# Substitutions in a nanobody against a DUF2262 domain-containing protein

The target, a DUF2262 domain-containing protein from Stomatobaculum: MRKLRWNEVCVLWNGEAFNCGTRLCCKTAHAGQMLNLSRDGGSGEEPPSRDALFWKRLKEELPELDLKARAVLQNAFPGERIAALPLTELALDQGESYGAFSLGYDAGDTPAGRLYLFVAFDEAFRPVPEPICEVC

The starting nanobody, numbered sequentially along its chain: QVQLQESGGGLVQSGGSLRLSCAASRNISDLAQMGWYRQAPGNQRELVASIMIDDMTIYVDSVKGRFTISRDIAENTVYLQMNSLNPEDTAVYYCKGREAKRFGGPIYWGKGTQVTVSS

All structures and effects described here come from computation and were not measured in an experiment.

## The binder's three CDRs

What happens when the starting nanobody receives S50R in CDR2 and A100L in CDR3?

Result: The predicted effect is negative. Neither the start nor this variant can be placed reliably on the target, so no contact explains the difference. The start remains the working design.

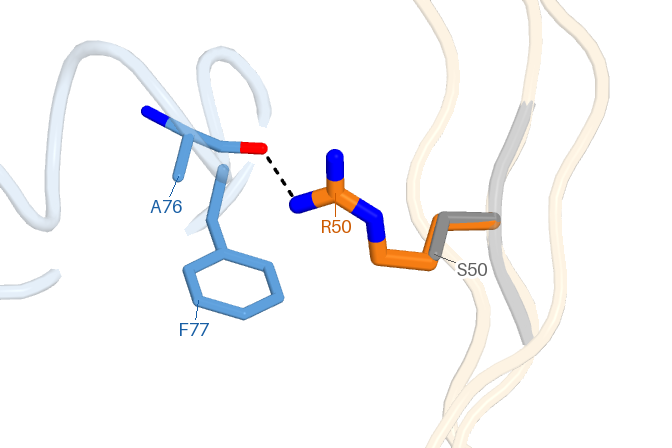
S50R near target A76 and F77, with the old binder laid onto the new pose, the old side chain in gray, the new one in orange and target residues in blue. Each close-up shows one of several predicted models, with close polar atoms joined by dashes; a bond that most other predictions lack is treated as absent in the text.

How does K96L, in CDR3, compare with the start?

Result: The variant is less likely to bind, by the model, and is set aside. Leucine removes a positive charge, but the pose is still uncertain and gives neither residue a known partner.

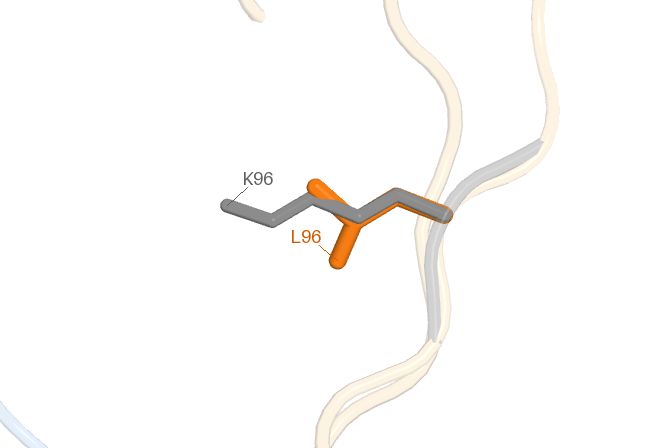
K96L, with the old binder laid onto the new pose and no target residue close enough to draw.

What follows from pairing Q33P in CDR1 with G104D in CDR3?

Result: The pair is expected to reduce affinity and is dropped. Proline restricts the backbone and removes glutamine's hydrogen-bonding groups, while aspartate adds a negative charge. Without a dependable pose, either could be responsible.

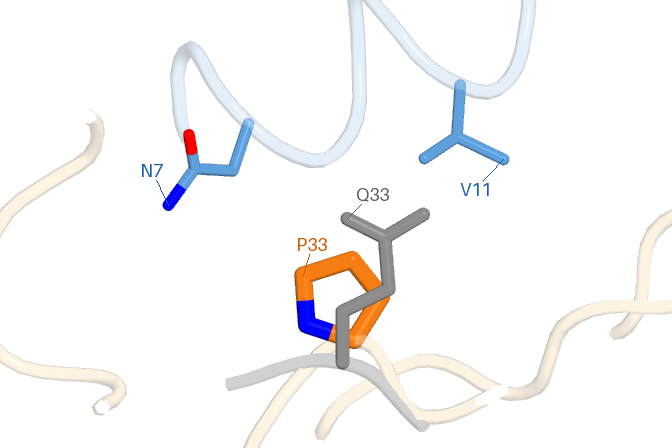
Q33P near target N7 and V11, with the old binder laid onto the new pose.

Suppose two binder alanines are enlarged, through A32K in CDR1 and A100I in CDR3. What is the effect?

Result: This variant is predicted to bind more weakly, so both alanines stay. Its position on the target is unresolved, and the added charge cannot be separated from the added bulk.

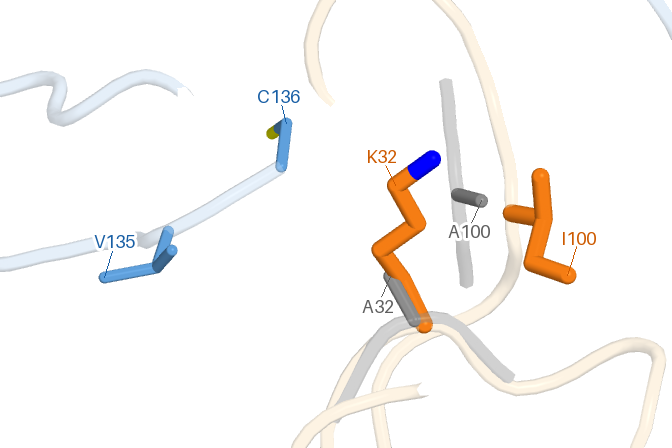
A32K and A100I near target V135 and C136, with the old binder laid onto the new pose.

What does A100S do alone?

Result: The predicted effect is about neutral, and alanine is retained. A small polar side chain seems tolerated, although the pose remains uncertain. Leucine and isoleucine each arrived with another substitution, so their results do not prove that position 100 must be small.

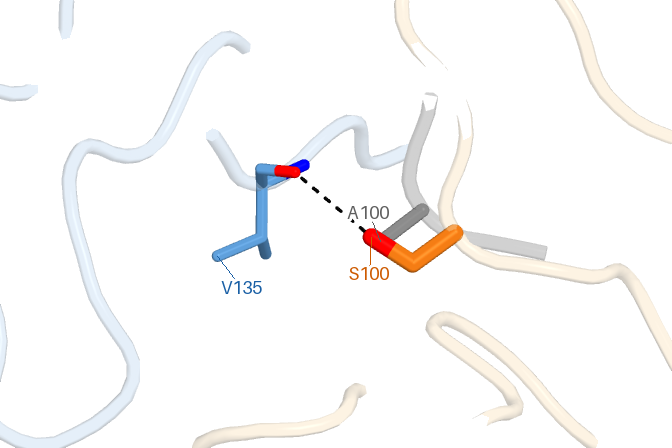
A100S beside target V135.

How does the design respond to S50K in CDR2?

Result: Lysine is expected to reduce affinity, and the start is still the working design. There are no trustworthy contacts to compare. Together with the variant containing S50R, this suggests that a long, positive side chain suits position 50 poorly.

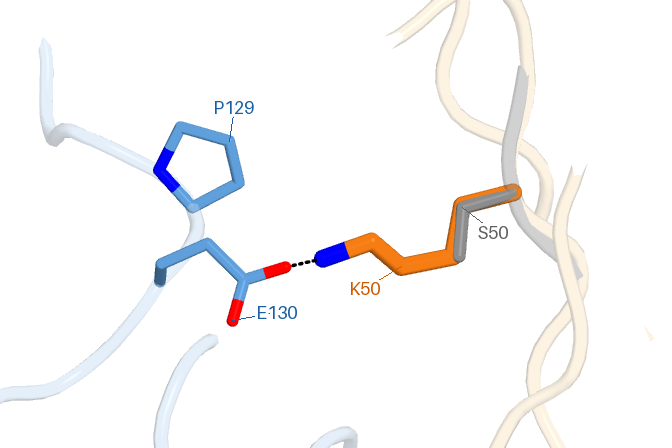
S50K near target P129 and E130, with the old binder laid onto the new pose.

What comes of exchanging one hydrophobic CDR2 residue for another, with M56L?

Result: The variant is more likely to bind, by the model, and becomes the working design. With methionine there is no reliable pose, whereas binder L56 rests against target F77 and E80. Leucine is branched and less flexible, so it may settle more readily against the aromatic ring.

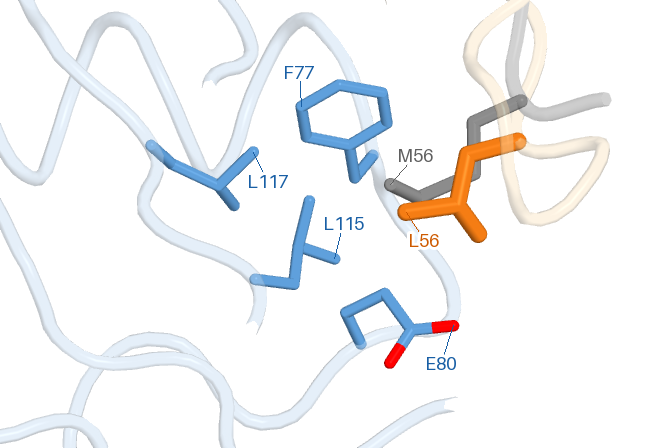
M56L with target F77, E80, L115 and L117.

## Around the target's E130 to C136 segment

With L56 in place, what do M52L in CDR2 and G104R in CDR3 do together?

Result: The predicted effect is positive, and both are carried forward. Binder M52 touches target F77, P131 and C133; L52 keeps F77 and C133. Binder G104 offers only a backbone hydrogen bond to target E134. R104 preserves it, forms salt bridges with target D93 and E134, hydrogen-bonds to S102 and lies against Y98 and F118.

Elsewhere, target E130 gains a hydrogen bond from binder S50 and a salt bridge from binder K96, while binder A32, I53 and L56 lose contact with target C133, A112 and E80, respectively. Arginine's match to an acidic, aromatic patch is a plausible reason for the gain, but neither substitution is tested alone.

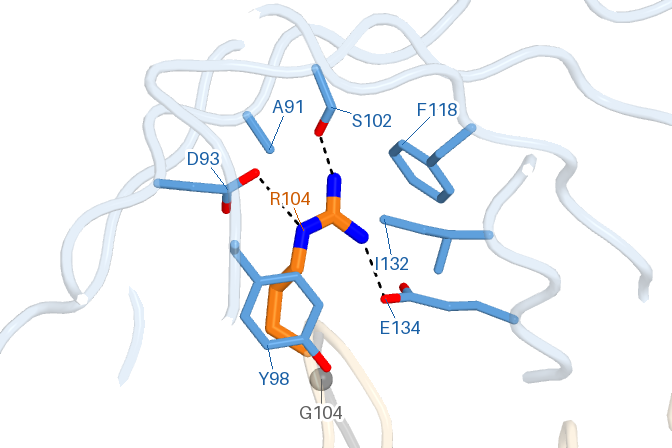
G104R among target D93, Y98, S102, F118 and E134.

What is the combined effect of S50I and L52I in CDR2 and F103Y in CDR3?

Result: The variant is predicted to bind far more weakly and is discarded. Binder I50 still touches target E130 but lacks the hydroxyl through which serine bonds to it. Binder I52 keeps leucine's partners, target F77 and C133, and binder Y103 meets target R23 as phenylalanine does.

Hydrogen bonds from binder Q33 to target E130 and from binder R98 to the backbone of target C133 also disappear, as does binder R104's contact with target F118. Binder I53 and D54 gain contacts with target A112 and T110. Depriving the E130 carboxylate of polar partners may be costly, though any of the three substitutions could contribute.

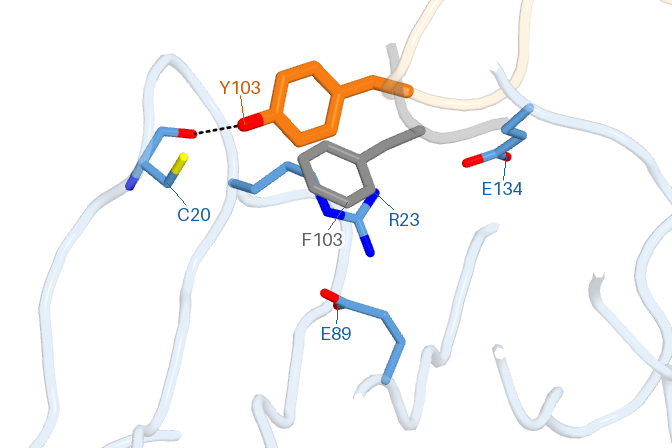
F103Y with target C20, R23, E89 and E134.

What happens when K101G removes a side chain from CDR3?

Result: This substitution is expected to enhance affinity and joins the working design. Neither residue makes a lasting target contact in this comparison, but binder R104 now also reaches target I132. Glycine may let the loop adopt a more suitable shape, or losing the charge may help; the contacts do not settle it.

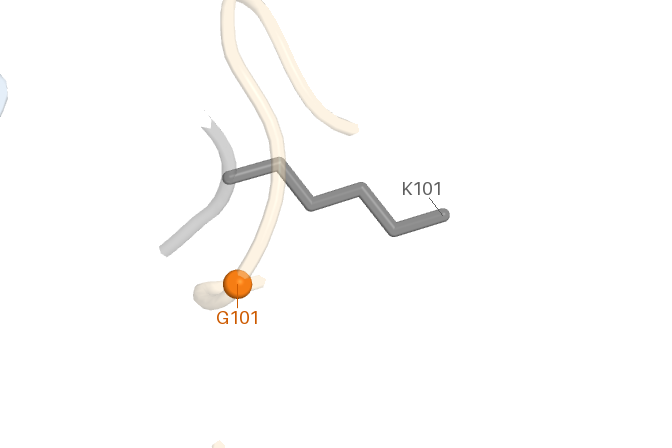
K101G, with no target residue close enough to draw.

## The target's F77 patch and neighboring strands

How does the design fare with S29L in CDR1 plus D55G and I58Y in CDR2?

Result: It is predicted to bind more tightly, and all three are kept. Binder L29 grazes target A112, where serine has no steady contact, and position 55 has no steady partner before or after. Binder Y58 covers the same target residues as isoleucine: A76, F77 and P131.

Binder A32 gains contact with target E134 and V135, and binder Q33 with target I132. A broad ring at 58 may suit the phenylalanine and proline opposite, but its share of the gain is unknown. Binder Q33 and S50 both lose their hydrogen bonds to target E130, so those bonds appear dispensable here, which cautions against blaming their loss alone for the variant containing S50I.

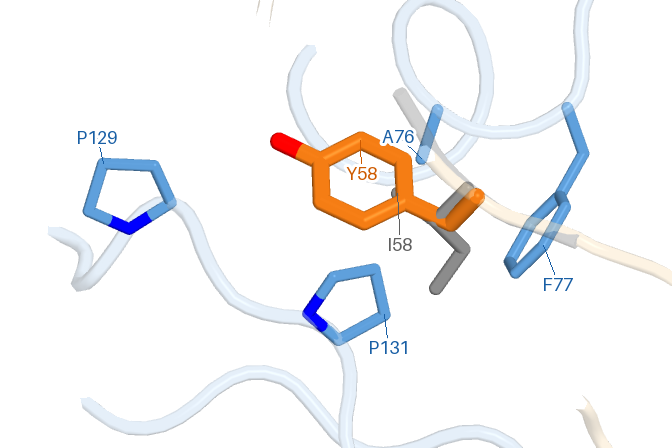
I58Y with target A76, F77, P129 and P131.

What does L29I, a change of branching in CDR1, do?

Result: The predicted effect is negative, so leucine stays. Both isomers only brush target A112, and the contacts do not explain the difference. Branching next to the backbone might alter the loop's preferred shape.

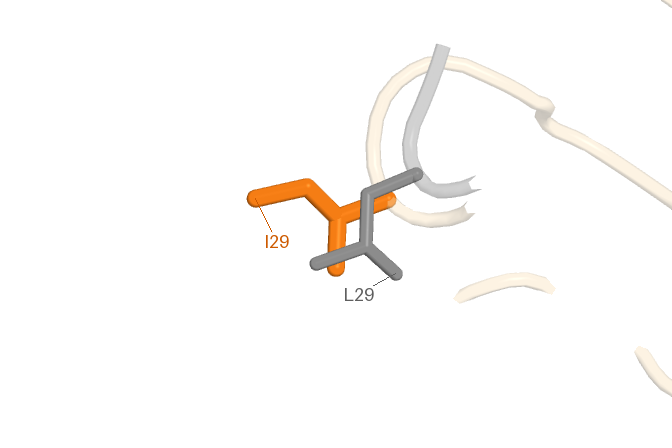
L29I, with no target residue close enough to draw.

What is the effect of Y58G in CDR2?

Result: By the model, the variant is much less likely to bind, and tyrosine is retained. Glycine removes the ring that lies on target A76, F77 and P131, and the binder can no longer be placed with confidence. Because this substitution comes alone, it suggests that the side chain at 58 anchors the interface, although added backbone flexibility may also matter.

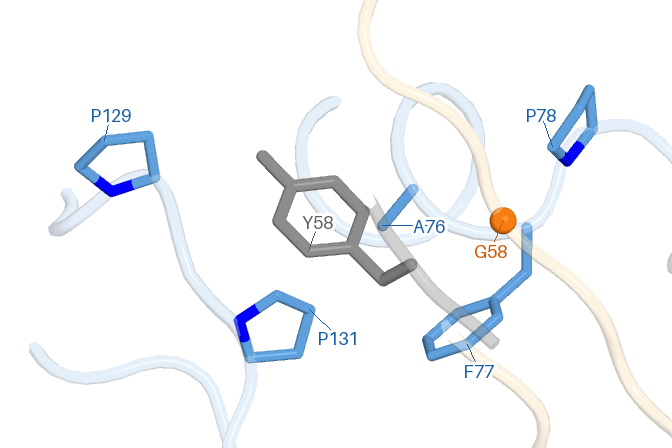
Y58G with target A76, F77, P78, P129 and P131.

How does Y58I perform alongside F103H in CDR3?

Result: The pair is expected to reduce affinity greatly and is not adopted. Binder I58 still meets target A76, F77 and P131. In the working design, binder F103 now sits among target E89, Y116, F118, E134 and C136. Histidine keeps Y116 and C136 and hydrogen-bonds to E134, but loses E89 and F118. Binder Q33 also parts from target I132, and binder D54 from target L115. The smaller, more polar ring may fill its site less well, but the loss of tyrosine at 58 could matter as much.

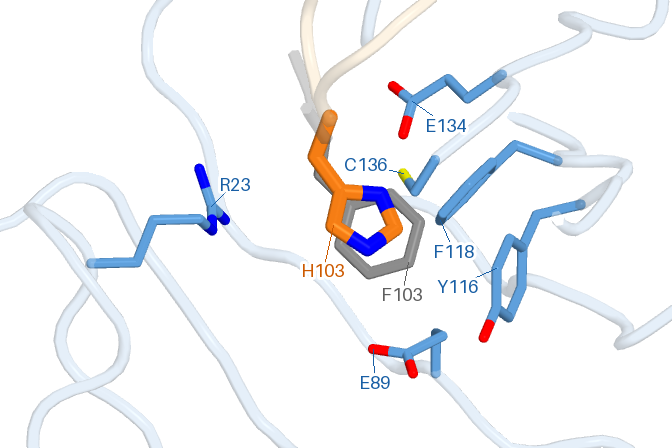
F103H with target R23, E89, Y116, F118, E134 and C136.

What happens when CDR3 receives K96Y, R98W and F103W?

Result: The predicted effect is strongly negative, leaving the working design unchanged. Before the change, binder K96 lightly touches target E130, and binder F103 occupies the site by target Y116 and F118. Binder R98 forms a salt bridge with target E134, hydrogen-bonds to target Y98 and lies against it and I132. The variant has no reliable pose. Losing two positive charges near acidic residues, crowding by large rings, or both could be the cause.

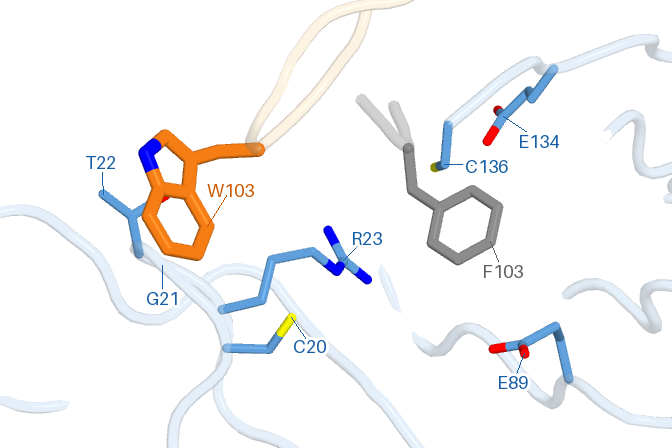
F103W near target R23, E89, E134 and C136, with the variant laid onto the earlier design's pose.

## The whole interface

The best design carries S29L, M52L, D55G, M56L, I58Y, K101G and G104R. It is predicted to bind far more tightly than the start, and its interface is modelled with confidence.

Its sequence: QVQLQESGGGLVQSGGSLRLSCAASRNILDLAQMGWYRQAPGNQRELVASILIDGLTYYVDSVKGRFTISRDIAENTVYLQMNSLNPEDTAVYYCKGREAGRFRGPIYWGKGTQVTVSS

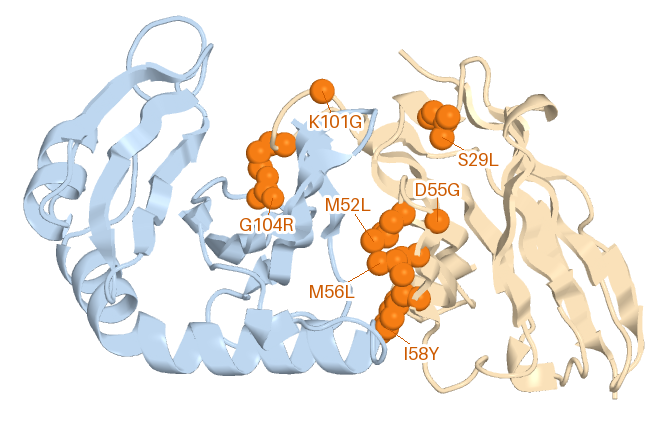
The final complex, with the target in pale blue, the binder in pale orange and side chains that differ from the start as orange spheres.

The predictions favor hydrophobic CDR2 side chains around target F77: leucines at binder 52 and 56 and tyrosine at 58. Single substitutions support L56 and Y58 most directly. In CDR3, they favor arginines at 98 and 104, which pair with target E134 and lie against target Y98, and phenylalanine at 103, against target Y116 and F118.

The modelled interface also relies on the target's backbone. Binder Q33 hydrogen-bonds to it at P131 and C133, and the backbones of binder G101 and R102 do so at V135, with the small binder residues A32 and A100 alongside. Framework Y37 and L47 meet target E130, with Y37 supplying a hydrogen bond.

The predictions argue against glycine at binder 58, isoleucine at 29 and, in the starting context, lysine at 50 or leucine at 96. They also discourage replacing binder Q33, R98 or F103, or enlarging A32 and A100 with bulky residues, though that evidence comes only from combined substitutions.